How does a nanobody grip a surface where greasy side chains are interspersed with both positive and negative charges? This site, on a 25-like lysozyme family protein from Francisella philomiragia, sets a helix beside a strand edge, so shape, charge and backbone hydrogen bonding all need attention.

Target: MAYDRETGKQINDYIANIKQQITEILQTPKTTRLKNRKYGCELYKLIDKPINEQLKREVVRIVYEAIVEQLSQVKVLQVLVEVEFGKLVIHIEFEVNNQIDNTDVAIGNIYG

Starting nanobody: EVQLVESGGGLVQAGGSLRLSCVASGIIDDDDQMAWYRQPPGNERDWVATIFLGHINYADSVKGRFTVSRDNAKNTLYLQMNSLEPEDTATYYCWDGLDRIWGQGTLVTVSS

Folding the sequences together gives this model.
Amino acid sequence: MAYDRETGKQINDYIANIKQQITEILQTPKTTRLKNRKYGCELYKLIDKPINEQLKREVVRIVYEAIVEQLSQVKVLQVLVEVEFGKLVIHIEFEVNNQIDNTDVAIGNIYG
Amino acid sequence: EVQLVESGGGLVQAGGSLRLSCVASGIIDDDDQMAWYRQPPGNERDWVATIFLGHINYADSVKGRFTVSRDNAKNTLYLQMNSLEPEDTATYYCWDGLDRIWGQGTLVTVSS
């Protein structure tokens, strides 16, 4: 949703757009866009795997590769993964146009 | 217990070069997200560069002057710093994203 209820304004600045694109990439399974099958990420492949450090490493790898492949204007500083109440929260710190910012992407319960 | 130890800091004239090393007590590989940060006196810690999966991103302020490399056989991350400027004066820290640890830092002082 590009609309911010608190401000009543459409989010259209460049950094906010980058955060929205990151969120959409990470929340879109690859091959769900018939005209762009490379769009999205492969996090869906982890849905049945146990939560452990190996899973977190794989999440970091998948997230990093998806951003690098699809948002060439973004320099990734860090990708960190936390588990909160049975869901993954992905913390991305990035630089674009000499400005450092971060965004959090919550991936729903992928483990049941 | 995993630790990071930085070394190679010192006093250098502007225009000079230094090579910093960060030795990890454990095994590192390309799947380890690692980075260099620096904290100028009296300022917040600034990102310098990140290496992950064979990709290296640099802050614009150091691009072209600093080079990151990693020798996995020696469990060591390097920062080659050329054309040093007084603004590069800082304590330089190594960071490992897998274990989320920082080294103790090594001081670099660049005199004019």
């Amino acid at each position: 949703m590009a609309y911010d209820r608190e401000t009543g304004k459409q989010i259209n600045d460049y950094i906010a757009n980058i955060k929205q694109q990151i969120t959409e990439i990470l929340q879109t399974p690859k091959t769900t866009r018939l005209k762009n099958r490379k769009y999205g990420c492969e996090l869906y492949k982890l849905i049945d795997k146990p939560i452990n450090e190996q899973l977190k490493r794989e999440v970091v790898r998948i997230v990093y590769e998806a951003i690098v492949e699809q948002l060439s204007q973004v320099k990734v500083l860090q990708v960190l993964v936390e588990v909160e109440f049975g869901k993954l929260v992905i913390h991305i710190e990035f630089e674009v146009n000499n400005q450092i910012d971060n965004t959090d992407v919550a991936i729903g319960n992928i483990y049941g | 217990e995993v630790q990071l130890v930085e070394s190679g800091g010192g006093l250098v004239q502007a225009g000079g070069s230094l090579r910093l090393s960060c030795v990890a007590s454990g095994i590192i590989d390309d799947d380890d997200q690692m980075a260099w940060y620096r904290q100028p006196p009296g300022n917040e810690r600034d990102w310098v560069a990140t290496i992950f999966l064979g990709h290296i991103n640099y802050a614009d302020s150091v691009k072209g002057r600093f080079t990151v490399s990693r020798d996995n056989a020696k469990n060591t991350l390097y920062l080659q710093m050329n054309s040093l400027e007084p603004e590069d004066t800082a304590t330089y820290y190594c960071w490992d994203g897998l274990d989320r640890i920082w080294g103790q830092g090594t001081l670099v002082t660049v005199s004019s």

All structures and outcomes here are computed from models of the interface, not measured. Numbering is sequential along each chain. Each trial edits the incumbent, the best design so far, and is compared with it.

## Trial 1: Position 57

What does N57->R do in CDR2? It scores far below the starting design. The asparagine rests against target K75, whereas the arginine variant has no reliable pose. A long side chain may fit poorly here, and a positive charge beside lysine could add to the difficulty.

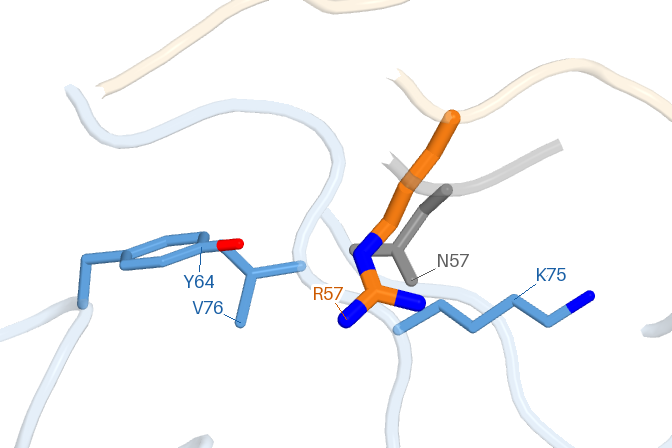
N57->R near target Y64, K75 and V76, with the old side chain gray, the new one orange and target residues blue. In every panel, a dashed line is a polar contact in that particular model; some don't hold up in repeat predictions, and the text doesn't count them.

## Trial 2: Two charges

How does N57->K/R100->E fare? The pair is expected to reduce affinity sharply, and no dependable pose emerges. Lysine replaces the asparagine beside target K75, while in CDR3 an acid replaces the arginine that forms a salt bridge with target E82. Either could introduce repulsion.

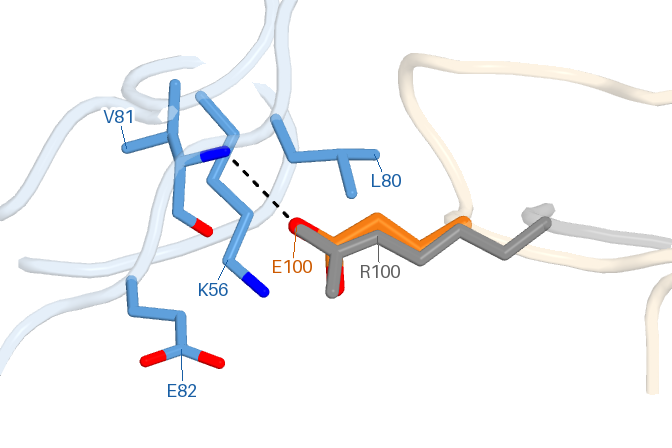
R100->E with target K56, L80, V81 and E82.

## Trial 3: Position 53

What comes of L53->R in CDR2? It is expected to enhance affinity greatly and becomes the incumbent. Leucine lies against target R61 and E65. Arginine keeps the R61 contact, and binder N57 gains a hydrogen bond to the backbone of target V76. Nearby E65 may favor a positive charge, but the contacts do not fully explain so large a gain.

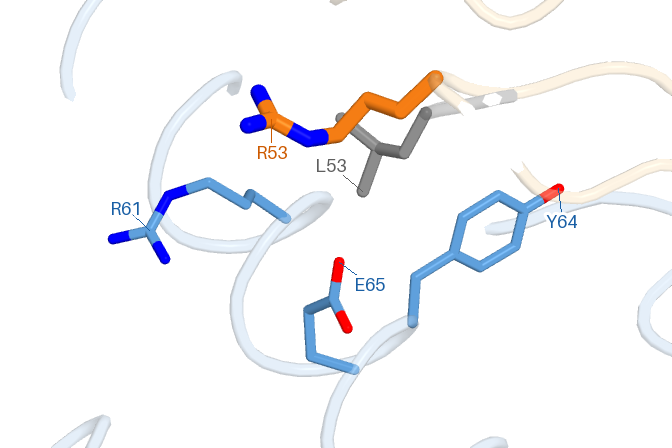
L53->R with target R61, Y64 and E65.

## Trial 4: Positions 33 and 52

What happens with Q33->I/F52->E? The variant scores far below the incumbent and binds in a different pose. In CDR1, Q33 hydrogen-bonds to target Y64 and the V79 backbone, while isoleucine only leans on Y64. In CDR2, F52 covers target V60, R61 and Y64, while glutamate merely grazes L77. Losing either the hydrogen bonds or the nonpolar cover could be responsible.

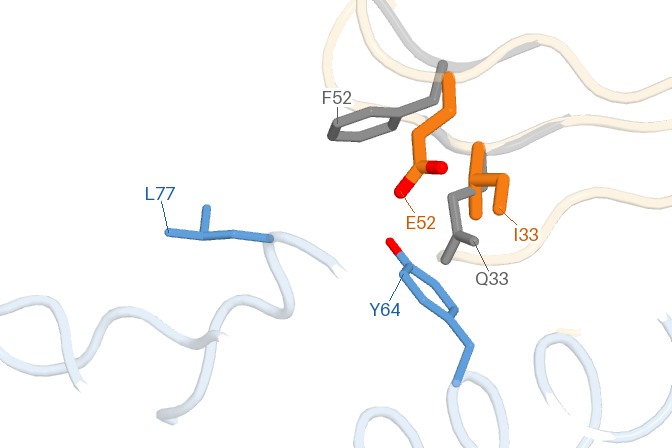
Q33->I/F52->E with target Y64 and L77, the old binder laid onto the new pose.

## Trial 5: Across three loops

Where does D29->L/A59->S/L98->V/R100->Q land? It scores about level with the incumbent, which stays. The salt bridges from binder D29 to target R57 and from binder R100 to target E82 disappear. Valine still contacts target R57, glutamine still contacts L80, and serine brushes E95. Neither bridge seems essential in this combination.

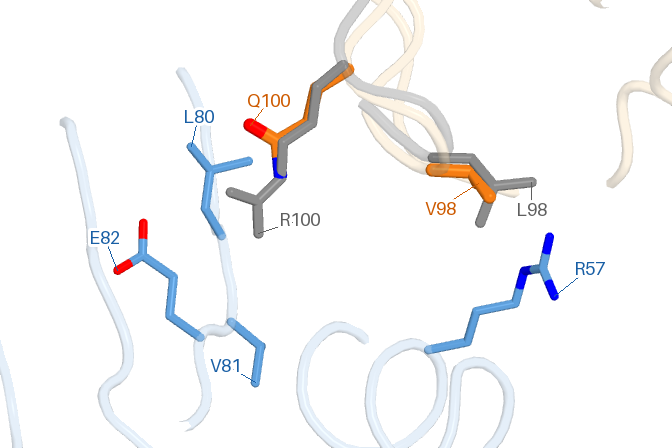
R100->Q/L98->V with target R57, L80, V81 and E82.

## Trial 6: Neighbors in CDR2

What is the effect of N57->R/Y58->V? A large reduction in affinity is expected. Arginine finds a salt bridge with target E93, but the pose shifts, and binder positions 50, 57 and 58 lose their hydrogen bonds to the backbone of target L77, V76 and K75. One new ion pair appears to be poor compensation for that strand contact.

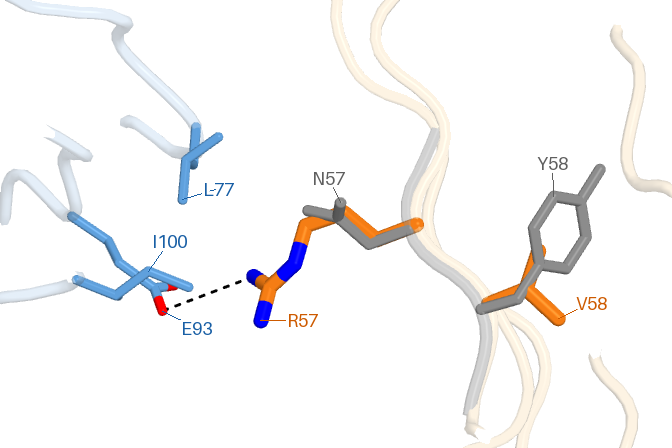
N57->R/Y58->V with target L77, E93 and I100, the old binder laid onto the new pose.

## Trial 7: Positions 31 and 32

What follows from D31->V/D32->S in CDR1? The design scores far below the incumbent, with no trustworthy pose. Both aspartates only skim target R57, so direct contacts explain little. Their charge may complement the basic helix, or they may shape the loop.

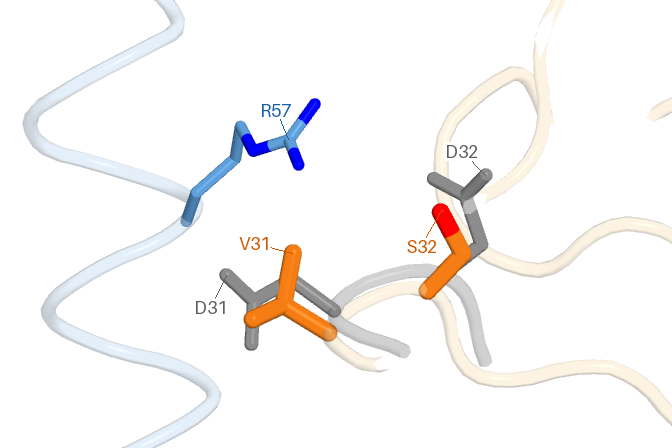
D31->V/D32->S near target R57, the variant laid onto the earlier design's pose.

## Trial 8: Position 58

What does Y58->E do alone? It is expected to reduce affinity. Both residues hydrogen-bond to target K75 through their backbone, so the contacts leave the loss unexplained. The tyrosine may help support CDR2.

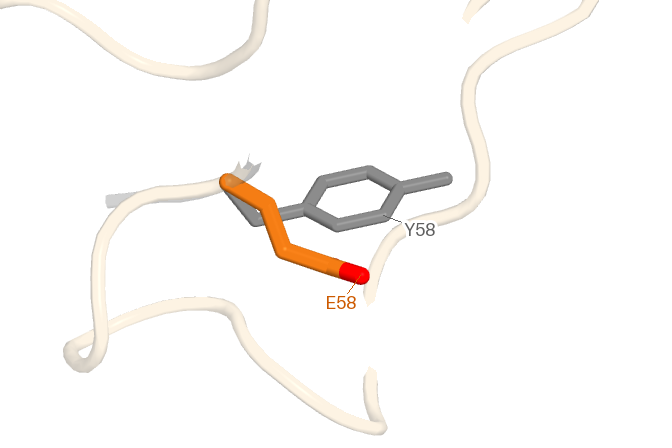
Y58->E, with no target residue close enough to draw.

## Trial 9: CDR1 and position 55

How does D31->W/D32->W/Q33->K/H55->M compare? It scores far below the incumbent and has no convincing pose. Two large rings replace the acids near target R57. Also replaced are Q33, which bonds to target Y64 and V79, and CDR2's H55, which bonds to target E65. No single edit can be blamed.

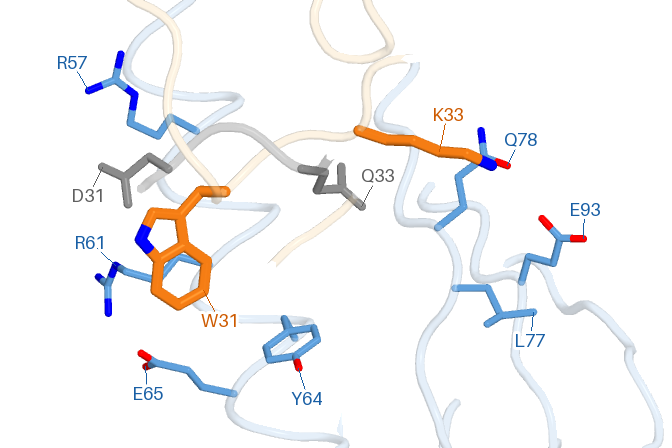
Q33->K/D31->W with target R57, R61, Y64, E65, L77, Q78 and E93.

## Trial 10: Positions 31 and 98

And D31->I/L98->W? Affinity is expected to fall steeply, and the pose is uncertain. In CDR3, L98 sits against target R57, where tryptophan may be too bulky. Removing the acid at binder position 31 is an equally plausible cause.

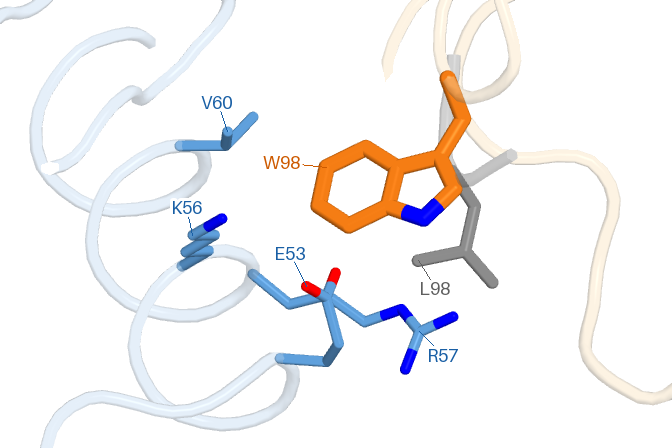
L98->W with target E53, K56, R57 and V60.

## Trial 11: Positions 31 and 59

What results from D31->E/A59->P? Little change in affinity is expected, and the incumbent stays. Glutamate lightly touches target R57 and R61, and proline grazes E95. Binder T50 switches its hydrogen bond from the backbone of target L77 to that of V76, while binder N57 loses its own. Keeping the negative charge may be why position 31 tolerates this edit.

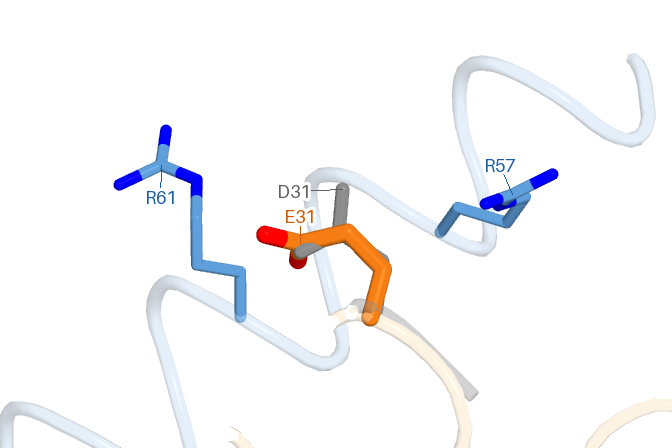
D31->E with target R57 and R61.

## Trial 12: Two aromatic positions

How does F52->L/Y58->V turn out? It scores below the incumbent. Leucine still meets target V60, R61 and Y64, and valine keeps the backbone bond to K75. Leucine may fill the patch less completely, though replacing Y58 could account for the loss by itself.

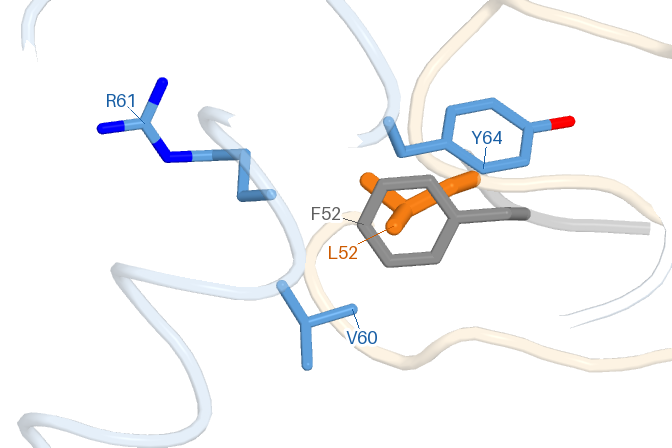
F52->L with target V60, R61 and Y64.

## Trial 13: Along the strand

What about T50->V/Y58->D/A59->E/W95->M? It scores much like the incumbent and is not kept. Valine touches target L77 but cannot hydrogen-bond through its side chain, and in CDR3 methionine gives up most of tryptophan's contact with target Q78 and L80. Aspartate retains the K75 backbone bond, and glutamate makes no lasting contact. New bonds from binder W47 to target E95, and from binder G97 and R100 to target Q78, may compensate. Position 58 can thus carry an acid in some settings.

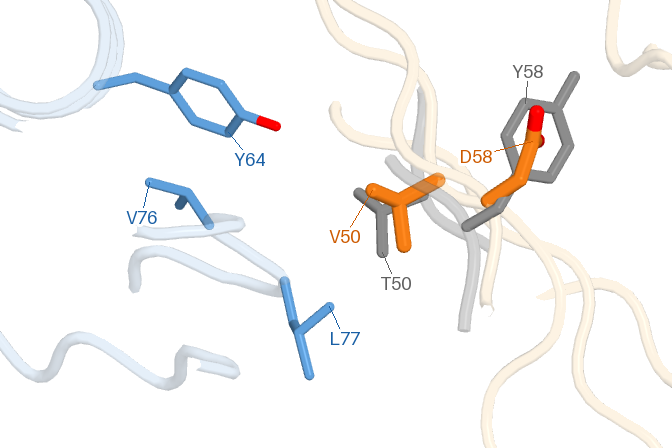
T50->V/Y58->D with target Y64, V76 and L77.

## Trial 14: Edits in each CDR

What does D30->G/H55->Y/G97->P/D99->R bring? It is expected to enhance affinity, and all four edits enter the incumbent. Position 30 stays clear of the target. Tyrosine keeps histidine's contact with target V68 but drops the E65 hydrogen bond. Two CDR3 positions now reach the target: proline brushes Q78, V79 and L80, and arginine forms a salt bridge with E53, despite lying near target R57. These additions may help, but none is tested alone.

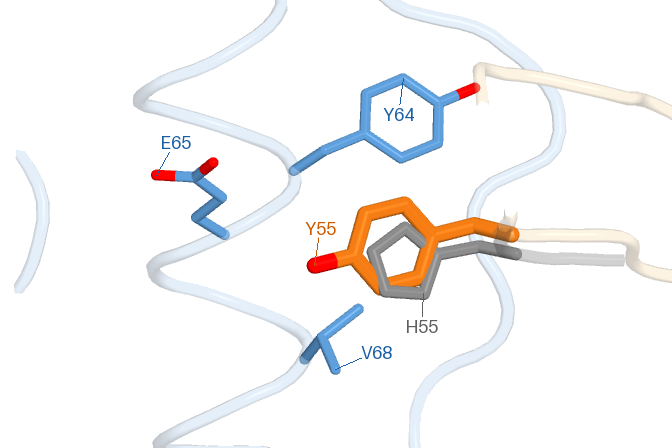
H55->Y with target Y64, E65 and V68.

## Trial 15: CDR2 and position 99

Where does F52->V/R53->D/N57->Y/R99->Y leave the design? It scores far below the incumbent, without a credible pose. The edits remove the arginines that now pair with target E65 and E53, shrink the side chain covering V60, R61 and Y64, and put a ring beside K75. Any of these could contribute.

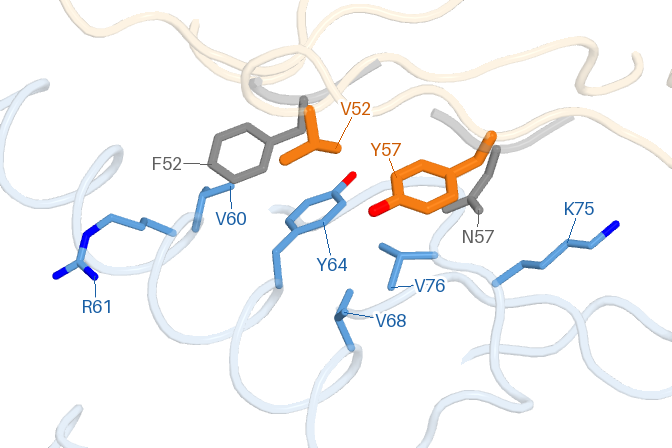
F52->V/N57->Y with target V60, R61, Y64, V68, K75 and V76, the variant laid onto the earlier design's pose.

## Trial 16: Positions 29 and 54

What is the outcome of D29->I/G54->E? The pair scores above the incumbent and is kept. Binder D29 touches target R57, but neither isoleucine in CDR1 nor glutamate in CDR2 makes a persistent contact. The contacts do not explain the gain, which may come from loop shape.

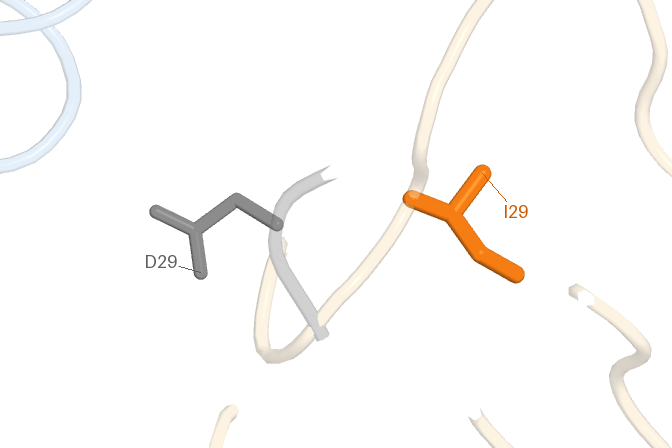
D29->I, the old binder laid onto the new pose, with no target residue close enough to draw.

## What the predictions favor

The best design carries D29->I/D30->G/L53->R/G54->E/H55->Y/G97->P/D99->R. It scores far above the start and has a confidently modelled interface.

Final nanobody: EVQLVESGGGLVQAGGSLRLSCVASGIIIGDDQMAWYRQPPGNERDWVATIFREYINYADSVKGRFTVSRDNAKNTLYLQMNSLEPEDTATYYCWDPLRRIWGQGTLVTVSS

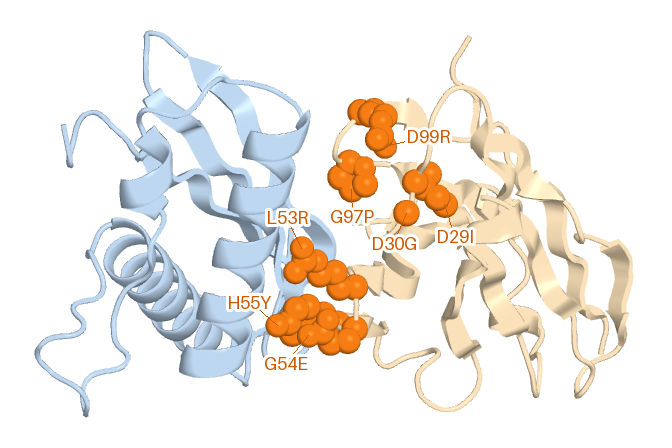
The whole final complex, with the target pale blue, the binder pale orange and side chains that differ from the start as orange spheres.

On the helix, the predictions favor aromatic cover: binder F52 over target V60, R61 and Y64, and binder Y55 against Y64 and V68. Arginine at binder position 53 is the only gain traced to a single edit. Around target R57, they favor acids at binder positions 31 and 32 and a medium-sized aliphatic residue at 98. Binder R99 and R100 pair with target E53 and E82, although the latter bridge appears dispensable.

Along the strand, they favor compact polar side chains, with binder Q33, T50 and N57 bonding to the backbone of target V79, L77 and V76. Tyrosine is the safest choice at binder position 58. In the framework, W47 rests on target K75 and L77, while D60 pairs with K75.

Above all, the predictions argue against long or bulky residues at binder position 57. Replacing Q33, shrinking F52 and making position 31 hydrophobic also look unfavorable, though each is seen only alongside other edits.